A surface that mixes hydrophobic side chains with acids and bases sets a binder two tasks at once: to cover the nonpolar area, and to compensate the charged groups for the water they lose. The site considered here, formed by helices and strands of a plasmid stabilization system protein from the Bacteroidota/Chlorobiota group, is such a surface. The binder is a nanobody.

Target sequence: MSRKVFLSKTAEKKLDKLFKYLITEWSVKVKTDFVEKLDSSLEIIKKQPEIFPESKKGEGLKKCVITKQTILYYRYNSKRINIVTLFDTRQNPKKLDKEI

Starting nanobody: DVQLVESGGGLVQPGGSLRLSCAASGFRVFIRSTGWFRQAPGKEREFIGAIRVLDGSTYYAVSEKGRFTISRDNSKNTLYLQMNSLRPEDTAVYYCAASYLALPSLENPNYVDYWGQGTLVTVSS

The predicted pose of the binder on its target:
């Protein structure tokens, strides 16, 4: 029995921005490769949400590295996985505080 | 893997109605939009409209005049296109599409991640 997955509005907007950036500045192939990593990571989270490190930025906040440039932040309970945001590791880490 | 399979096409009289279906298998949680395009012979593939997977809100091409309605059954992962008041100029191959991008980006076919094989609709007297 897998948990239901929910995307925050912040995460949706960041995904749109990131995907458009990858297609425009790199290629469709680069975007597709990123999506495969994202989907694979989510499958792991759905099966074993507890295995990824907890972030010190908030109680119950987990982080999953998708690529060197992108970290996915989520919370979960017995029924749900809530994807809170995606964060670009090259940005000021204080910007994350407004998204969690 | 993600597959989109259209059905319900066929021959219909002018003024008639037809409902197309698109069954999706392997649908991924990060797919945010799904919709319909059509391609008449000798023409470019034309966006009809789409639906946002998360909340069911719809977005139609500016040229769409309200004869077509898009809906989705989340329990069956099936997208529908209800076409009313059909005209000969609606004759085309109709394609189901899905994208990892939210609306309105699906309107650009270059942002479509998955296409169905299409179903032919012929409107003839």
């Amino acid at each position: 029995m897998s948990r239901k997955v929910f995307l925050s509005k912040t995460a949706e907007k960041k995904l749109d921005k990131l995907f458009k950036y990858l297609i425009t500045e790199w290629s469709v192939k680069v975007k597709t490769d990123f999506v495969e990593k994202l989907d694979s990571s989510l499958e792991i989270i759905k099966k074993q949400p507890e295995i990824f490190p907890e972030s010190k930025k908030g109680e119950g906040l987990k982080k999953c590295v998708i690529t060197k440039q992108t970290i996915l932040y989520y919370r979960y309970n017995s029924k749900r996985i809530n994807i809170v945001t995606l964060f670009d590791t090259r940005q000021n880490p204080k910007k994350l505080d407004k998204e969690i | 893997d993600v597959q989109l399979v259209e059905s319900g096409g066929g021959l219909v009289q002018p003024g008639g109605s037809l409902r197309l279906s698109c069954a999706a298998s392997g649908f991924r949680v990060f797919i945010r939009s799904t919709g319909w395009f059509r391609q008449a012979p000798g023409k470019e593939r034309e966006f009809i409209g789409a639906i946002r997977v998360l909340d069911g809100s719809t977005y139609y091409a500016v040229s769409e005049k309200g004869r077509f309605t898009i809906s989705r059954d989340n329990s069956k992962n099936t997208l529908y296109l209800q076409m009313n008041s059909l005209r000969p100029e609606d004759t085309a191959v109709y394609y189901c599409a899905a994208s990892y991008l939210a609306l309105p980006s699906l309107e650009n076919p270059n942002y479509v991640d998955y296409w169905g094989q299409g179903t032919l609709v012929t409107v003839s007297s």

All structures are predictions, and the effect of each change on binding is computed rather than measured. Each step makes one or more replacements in the parent, the best binder so far, and is compared with it. Residues are numbered sequentially along each chain, not by an antibody scheme.

## Step 1: D113Q

D113, in the binder's CDR3 loop, forms a salt bridge with target K31. With glutamine in its place, the design is far less likely to bind, by the model, and the parent stays. No reliable pose emerges. An amide can form hydrogen bonds but cannot balance the lysine's charge, which suggests that the ion pair matters.

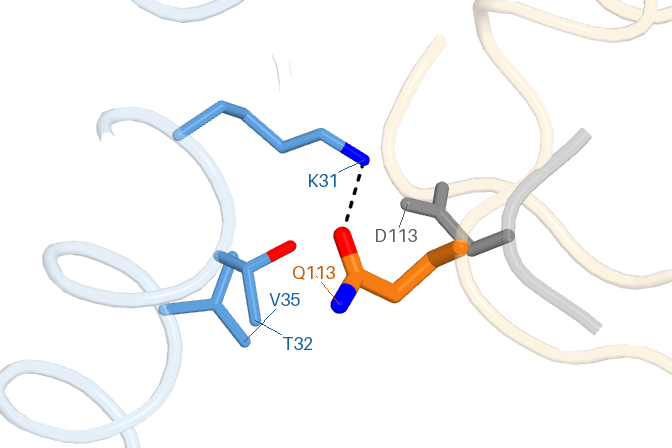
D113Q beside target K31, T32 and V35, with the old side chain gray, the new one orange and the target's residues blue. The close-ups each come from a single predicted structure, whose polar contacts are dashed; only those that persist from model to model count as bonds in the text.

## Step 2: V29G

Glycine replaces V29 of CDR1, which rests against target V5 and L42. The model finds binding much less likely, and valine is retained. The variant cannot be placed with confidence. Glycine removes the hydrophobic side chain and loosens the backbone, and either effect could be responsible.

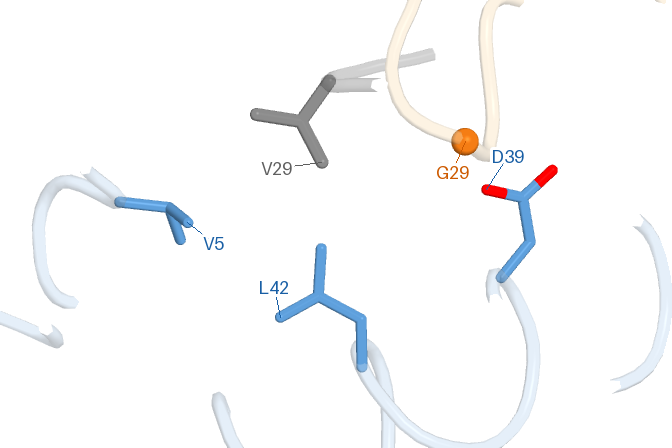
V29G, with the variant laid onto the parent's pose, near target V5, D39 and L42.

## Step 3: L101R and A102H

Two CDR3 neighbours change together. L101 lies against target D16, F19 and K20, while the backbone of A102 hydrogen-bonds to that same D16. The predicted likelihood of binding falls steeply, and neither replacement is kept. The binding geometry is left uncertain. Arginine may be repelled by target K20, or histidine may crowd a close backbone approach, but the pair does not separate these effects.

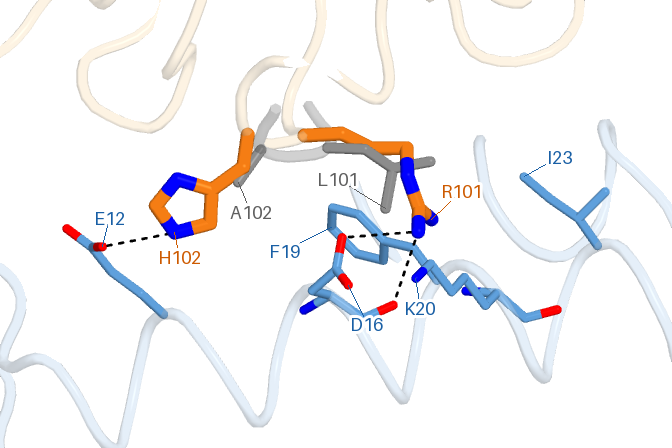
L101R and A102H with target E12, D16, F19, K20 and I23.

## Step 4: L54F

L54 in CDR2 leans on target E12. A phenylalanine here leaves the design about as likely to bind, by the model, so the parent stands. The ring also lies against E12, but that glutamate loses its salt bridge to binder R52 and its backbone hydrogen bond to binder R32. Extra nonpolar bulk appears to bring no net benefit beside this acid.

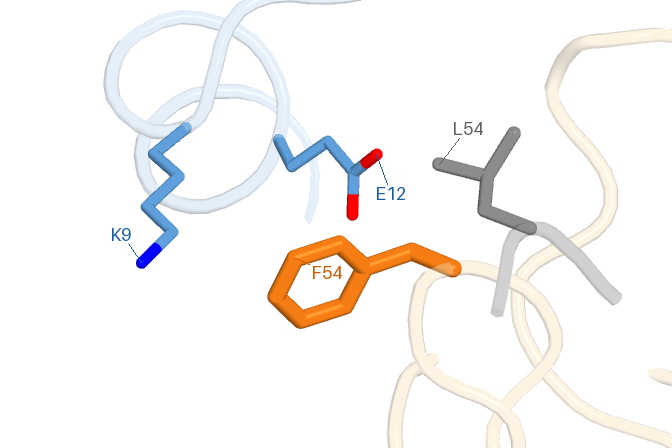
L54F with target K9 and E12.

## Step 5: R32Y

R32 of CDR1 hydrogen-bonds to the backbone of target E12, touches target L15 and pairs with target D16. Replacing it with tyrosine makes binding far less likely in the model, and arginine stays. There is no trustworthy pose to inspect. A rigid, neutral ring is probably a poor substitute for a flexible cation between two acidic residues.

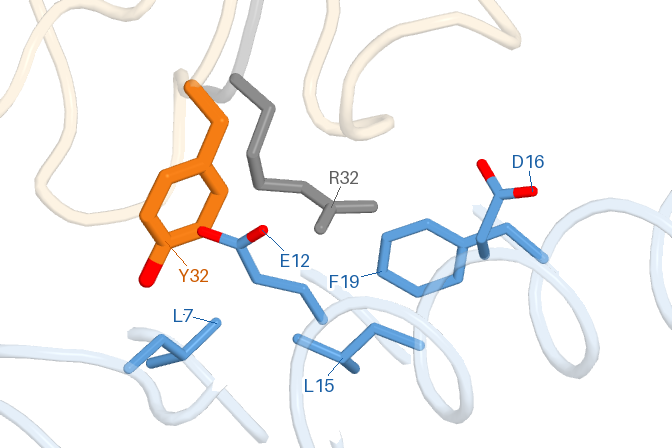
R32Y with target L7, E12, L15, D16 and F19.

## Step 6: R28S and A102E

In CDR1, R28 lies along target D39 and forms a salt bridge with it; in CDR3, A102 holds target D16 through its backbone. With serine and glutamate respectively, the design is more likely to bind, by the model, and becomes the parent.

S28 hydrogen-bonds to target D39. E102 keeps the backbone bond and now also presses against target D16, although its charge sits near that of target E12. Binder V29 loses target L42, and binder R32 loses both its bridge to D16 and its bond to the E12 backbone. These contacts do not readily explain the gain, and neither replacement can take the credit alone.

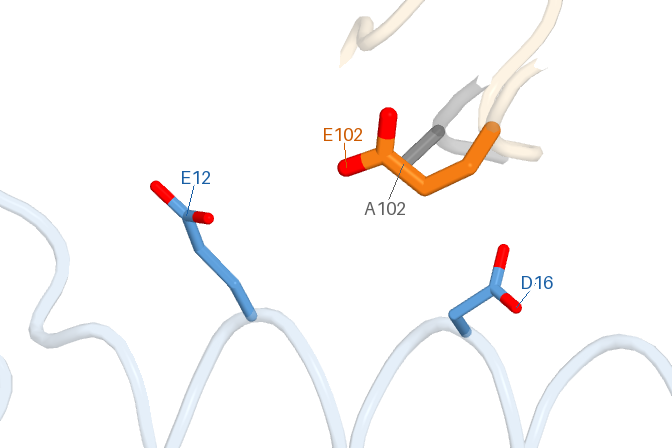
A102E with target E12 and D16.

## Step 7: Y100H

Y100 of CDR3 covers target F19 and V35 and hydrogen-bonds to target D39. Histidine raises the modelled likelihood of binding and is carried forward. The smaller ring keeps both hydrophobic contacts and bonds to target K31 instead. Binder F30 also shifts, meeting target D39 and leaving target L7 and I83. A compact polar ring may fit better where the hydrophobic patch borders the lysine.

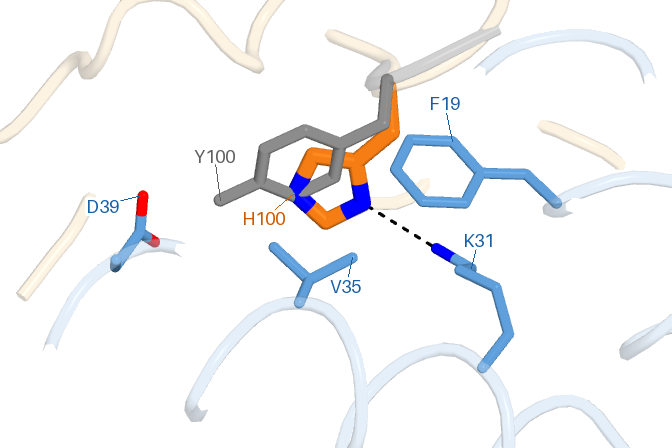
Y100H with target F19, K31, V35 and D39.

## Step 8: L54N

Asparagine now replaces L54, the CDR2 residue resting on target E12. By the model this variant is more likely to bind, and it becomes the parent. N54 hydrogen-bonds to E12, and binder R32 gains contact with target L7. The likely advantage is that an amide offers the glutamate a donor, which the side chains of leucine and phenylalanine cannot.

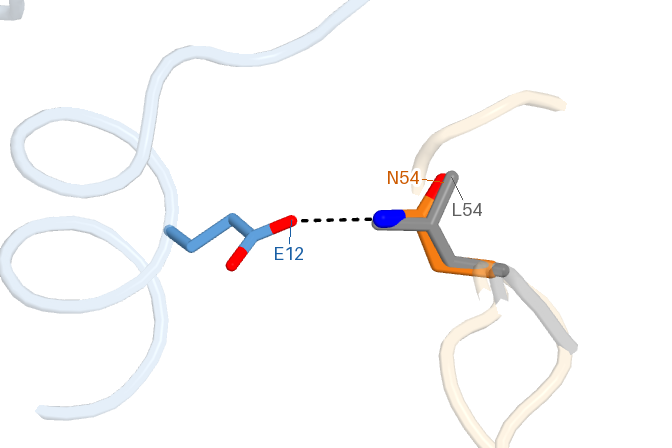
L54N with target E12.

## Step 9: S28Y

S28, the CDR1 hydrogen-bond partner of target D39, is exchanged for tyrosine. Binding becomes much less likely in the prediction, so serine remains. The model cannot settle on an arrangement for the complex. Tyrosine also has a hydroxyl, but carries it much farther from the backbone, probably too far to reproduce serine's bond.

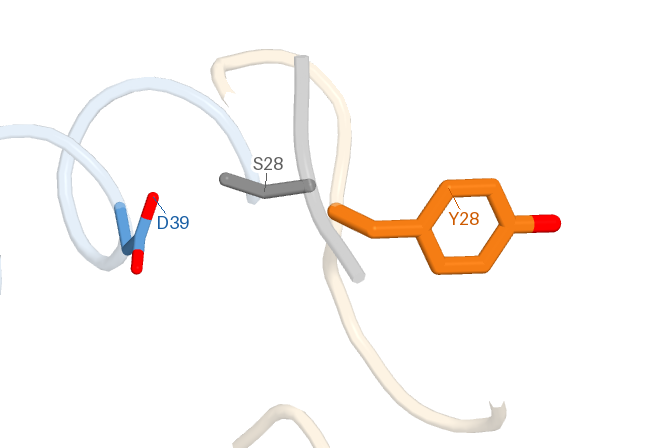
S28Y with target D39.

## Step 10: L101H

In the present parent, L101 of CDR3 sits against target F19 and K20. The histidine variant is less likely to bind, by the model, and is set aside. H101 touches the same residues, while neighbouring H100 loses its bond to target K31. Leucine plausibly suits the phenyl ring and the lysine's hydrocarbon stem better than a polar imidazole does.

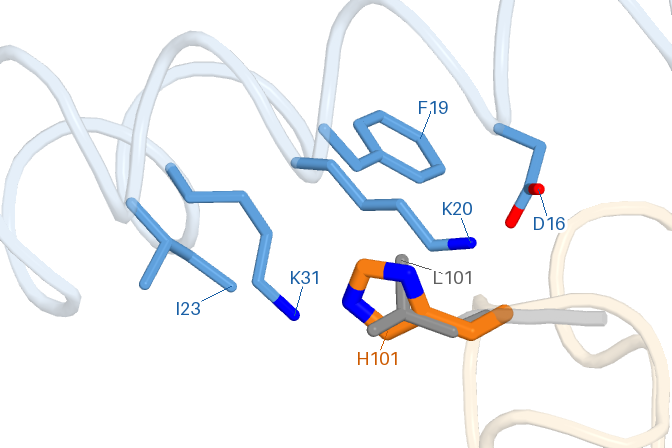
L101H with target D16, F19, K20, I23 and K31.

## Step 11: R32K

Binder R32 by now touches target L7 and E12 and forms a salt bridge with the latter. Lysine, which carries the same charge, sharply lowers the computed likelihood of binding and is not adopted.

K32 still touches target E12 but makes neither the bridge nor the L7 contact. Binder F30 moves from target D39 back to L7 and I83, and binder H100 releases target K31. Together with the tyrosine result, this suggests that the position needs arginine's reach and broad guanidinium group as well as its charge.

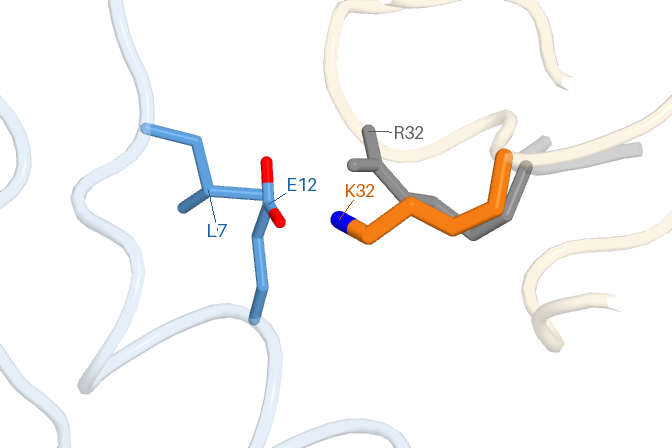
R32K with target L7 and E12.

## Step 12: S28F and F30L

Both replacements fall in CDR1, where S28 bonds to target D39 and F30 nestles among target L15, L38, D39 and L42. The model rates the pair far less likely to bind, and the parent is unchanged.

F28 finds no lasting partner, and L30 reaches only target L38 and L42. Binder F27 picks up target L42 and E43, but binder R32, R52 and S105 lose their respective links to target L7, E12 and K20. The disturbance thus spans all three loops, though this step alone cannot assign it to either replacement.

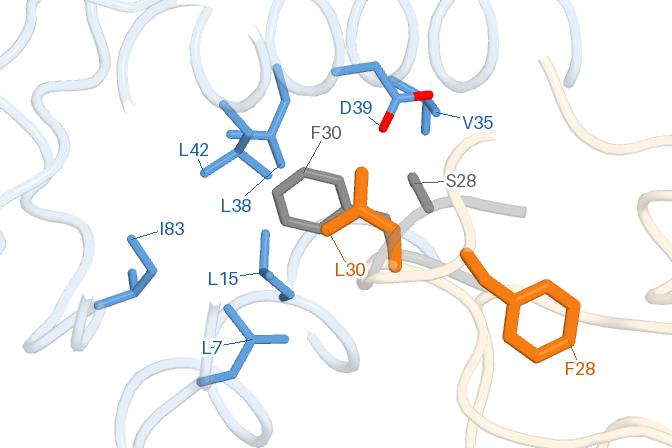
S28F and F30L with target L7, L15, V35, L38, D39, L42 and I83.

## Step 13: S28Q

Glutamine alone replaces S28, with its hydrogen bond to target D39. The result is a design much less likely to bind, by the model, and serine is kept. Q28 makes no consistent contact, and binder R32, R52 and S105 lose the same links as in the previous step. Polarity alone seems insufficient; the donor probably has to sit at the appropriate distance.

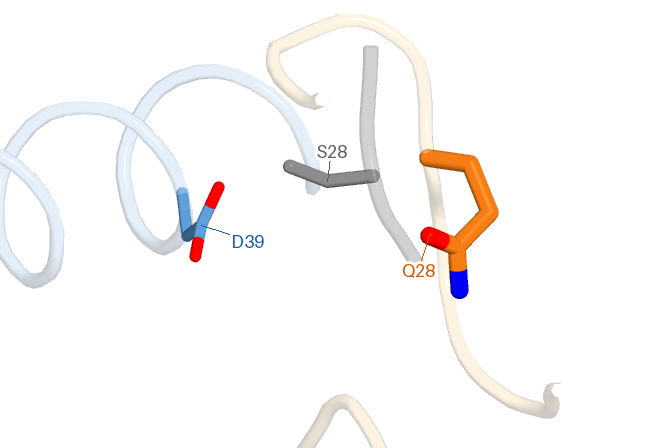
S28Q with target D39.

## Step 14: F30L

Here leucine replaces only F30, which contacts target L15, L38, D39 and L42. The predicted likelihood of binding is essentially unchanged, and the parent keeps phenylalanine. L30 retains all these contacts except L15, so a smaller hydrophobic residue appears adequate, and S28F is the likelier cause of the drop in step 12. Binder H100 also loses its bond to target K31, a sign that this bond is not decisive by itself.

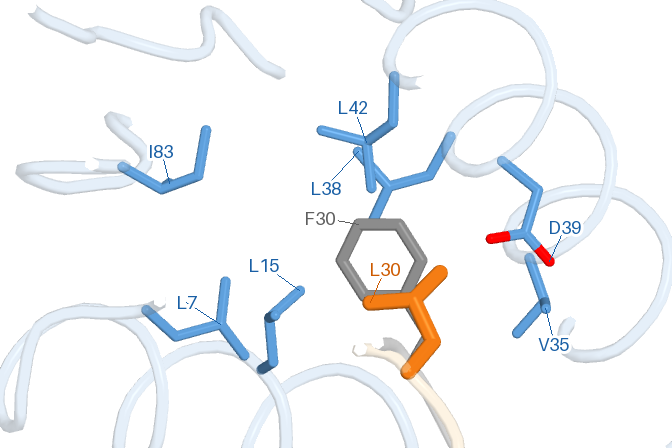
F30L with target L7, L15, V35, L38, D39, L42 and I83.

## Step 15: L101W

Tryptophan takes the place of L101 against target F19 and K20. In the model, binding is far less likely, and leucine stays. No dependable structure of the complex results. The indole may be too large for this spot on the helix, and the histidine result is also consistent with a preference for a moderate aliphatic side chain.

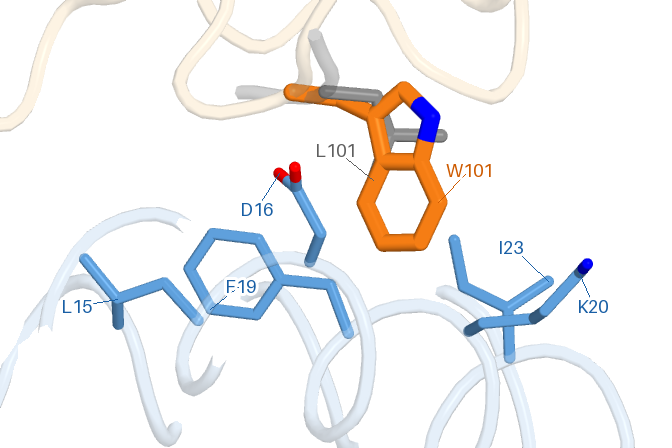
L101W with target L15, D16, F19, K20 and I23.

## Step 16: S28T and H100F

Binder S28 bonds to target D39, while binder H100 covers target F19 and V35 and bonds to target K31. Threonine and phenylalanine together make the design much less likely to bind, by the model, and both are dropped.

T28 only grazes target D39 and L42, and F100 keeps the hydrophobic contacts without the hydrogen bond. Binder V29, F30 and L101 gain target F6, L7 and D16 respectively, while binder F30, R32 and R52 lose their links to target D39, L7 and E12. Threonine's extra methyl, the loss of the polar ring, or both may shift how the binder sits.

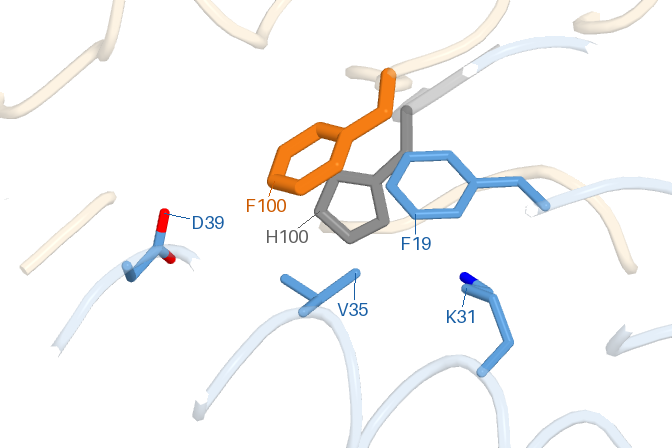
H100F with target F19, K31, V35 and D39.

## Step 17: S105D

S105 in CDR3 hydrogen-bonds to target K20. With aspartate there, the modelled chance of binding drops a long way, and the parent stands.

D105 does form a salt bridge with K20, binder R32 pairs with target D16, and binder L101 reaches target I23. However, binder E102 loses its backbone bond to D16, and their like charges come close. The links from binder R32 to target L7 and from binder R52 to target E12 also disappear. The new ion pairs apparently fail to repay these losses.

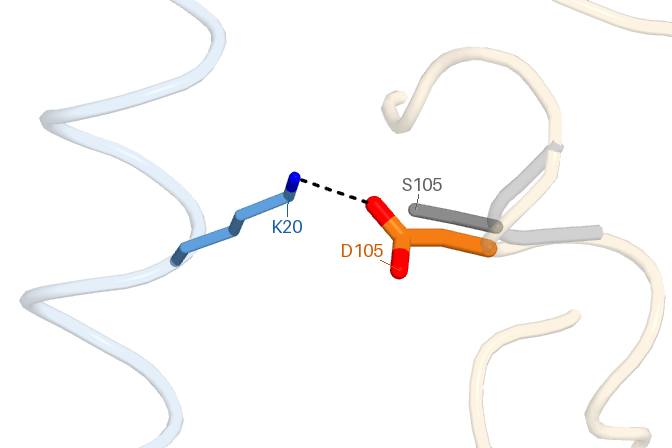
S105D with target K20.

## Step 18: H100Y

Tyrosine returns in place of H100, which lies on target F19 and V35 and bonds to target K31. By the model the variant is far less likely to bind, so histidine remains. Y100 keeps the hydrophobic contacts and bonds to target D39 again. Binder F30 trades D39 for target L7 and I83, while binder V29 and R32 both lose L7. This largely reverses step 7, suggesting that the ring at this position influences how CDR1 is seated.

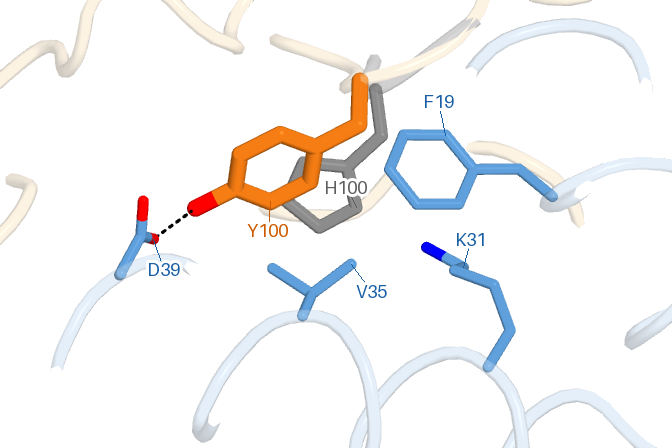
H100Y with target F19, K31, V35 and D39.

## What the site favors

The best design is the parent established in step 8, carrying R28S, L54N, Y100H and A102E. By the model it is far more likely to bind than the starting nanobody, and its interface is predicted with confidence.

Final nanobody: DVQLVESGGGLVQPGGSLRLSCAASGFSVFIRSTGWFRQAPGKEREFIGAIRVNDGSTYYAVSEKGRFTISRDNSKNTLYLQMNSLRPEDTAVYYCAASHLELPSLENPNYVDYWGQGTLVTVSS

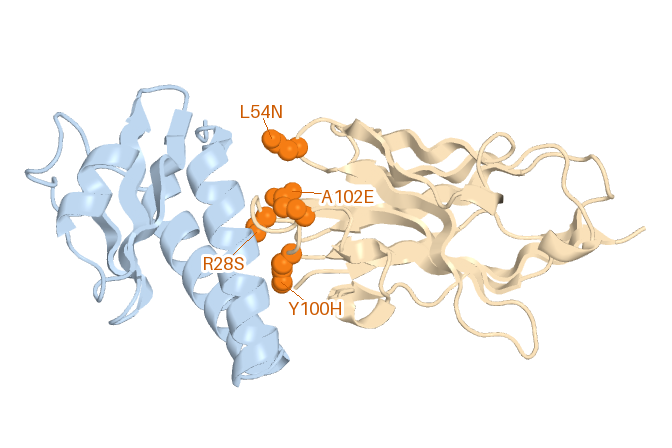
The whole final complex, with the target pale blue, the binder pale orange and the side chains that differ from the start as orange spheres.

The predictions favor hydrophobic side chains of fitted size over the nonpolar patches. Binder V29 covers target V5 and L7, phenylalanine or leucine at binder position 30 meets target L38 and L42, and binder L101 lies on target F19 and K20. At binder position 100, histidine is preferred to tyrosine over target F19 and V35.

Around these patches, they favor closely matched polar partners. Target E12 takes binder R32, R52 and N54; target D39 and K20 take the short hydroxyls of binder S28 and S105; and target K31 takes the acid of binder D113. Binder E102 holds target D16 through its backbone, although its benefit is never separated from that of S28. Binder R52 and Y111, the latter resting on target I23, are never varied, so their importance is untested.

The predictions argue against exchanging S28 for a larger residue, stripping the side chain from V29, putting lysine or tyrosine in place of R32, placing a polar or bulky ring at position 101, adding an acid at 105, or neutralizing D113. On this target, a new contact appears useful only when the rest of the interface can accommodate it.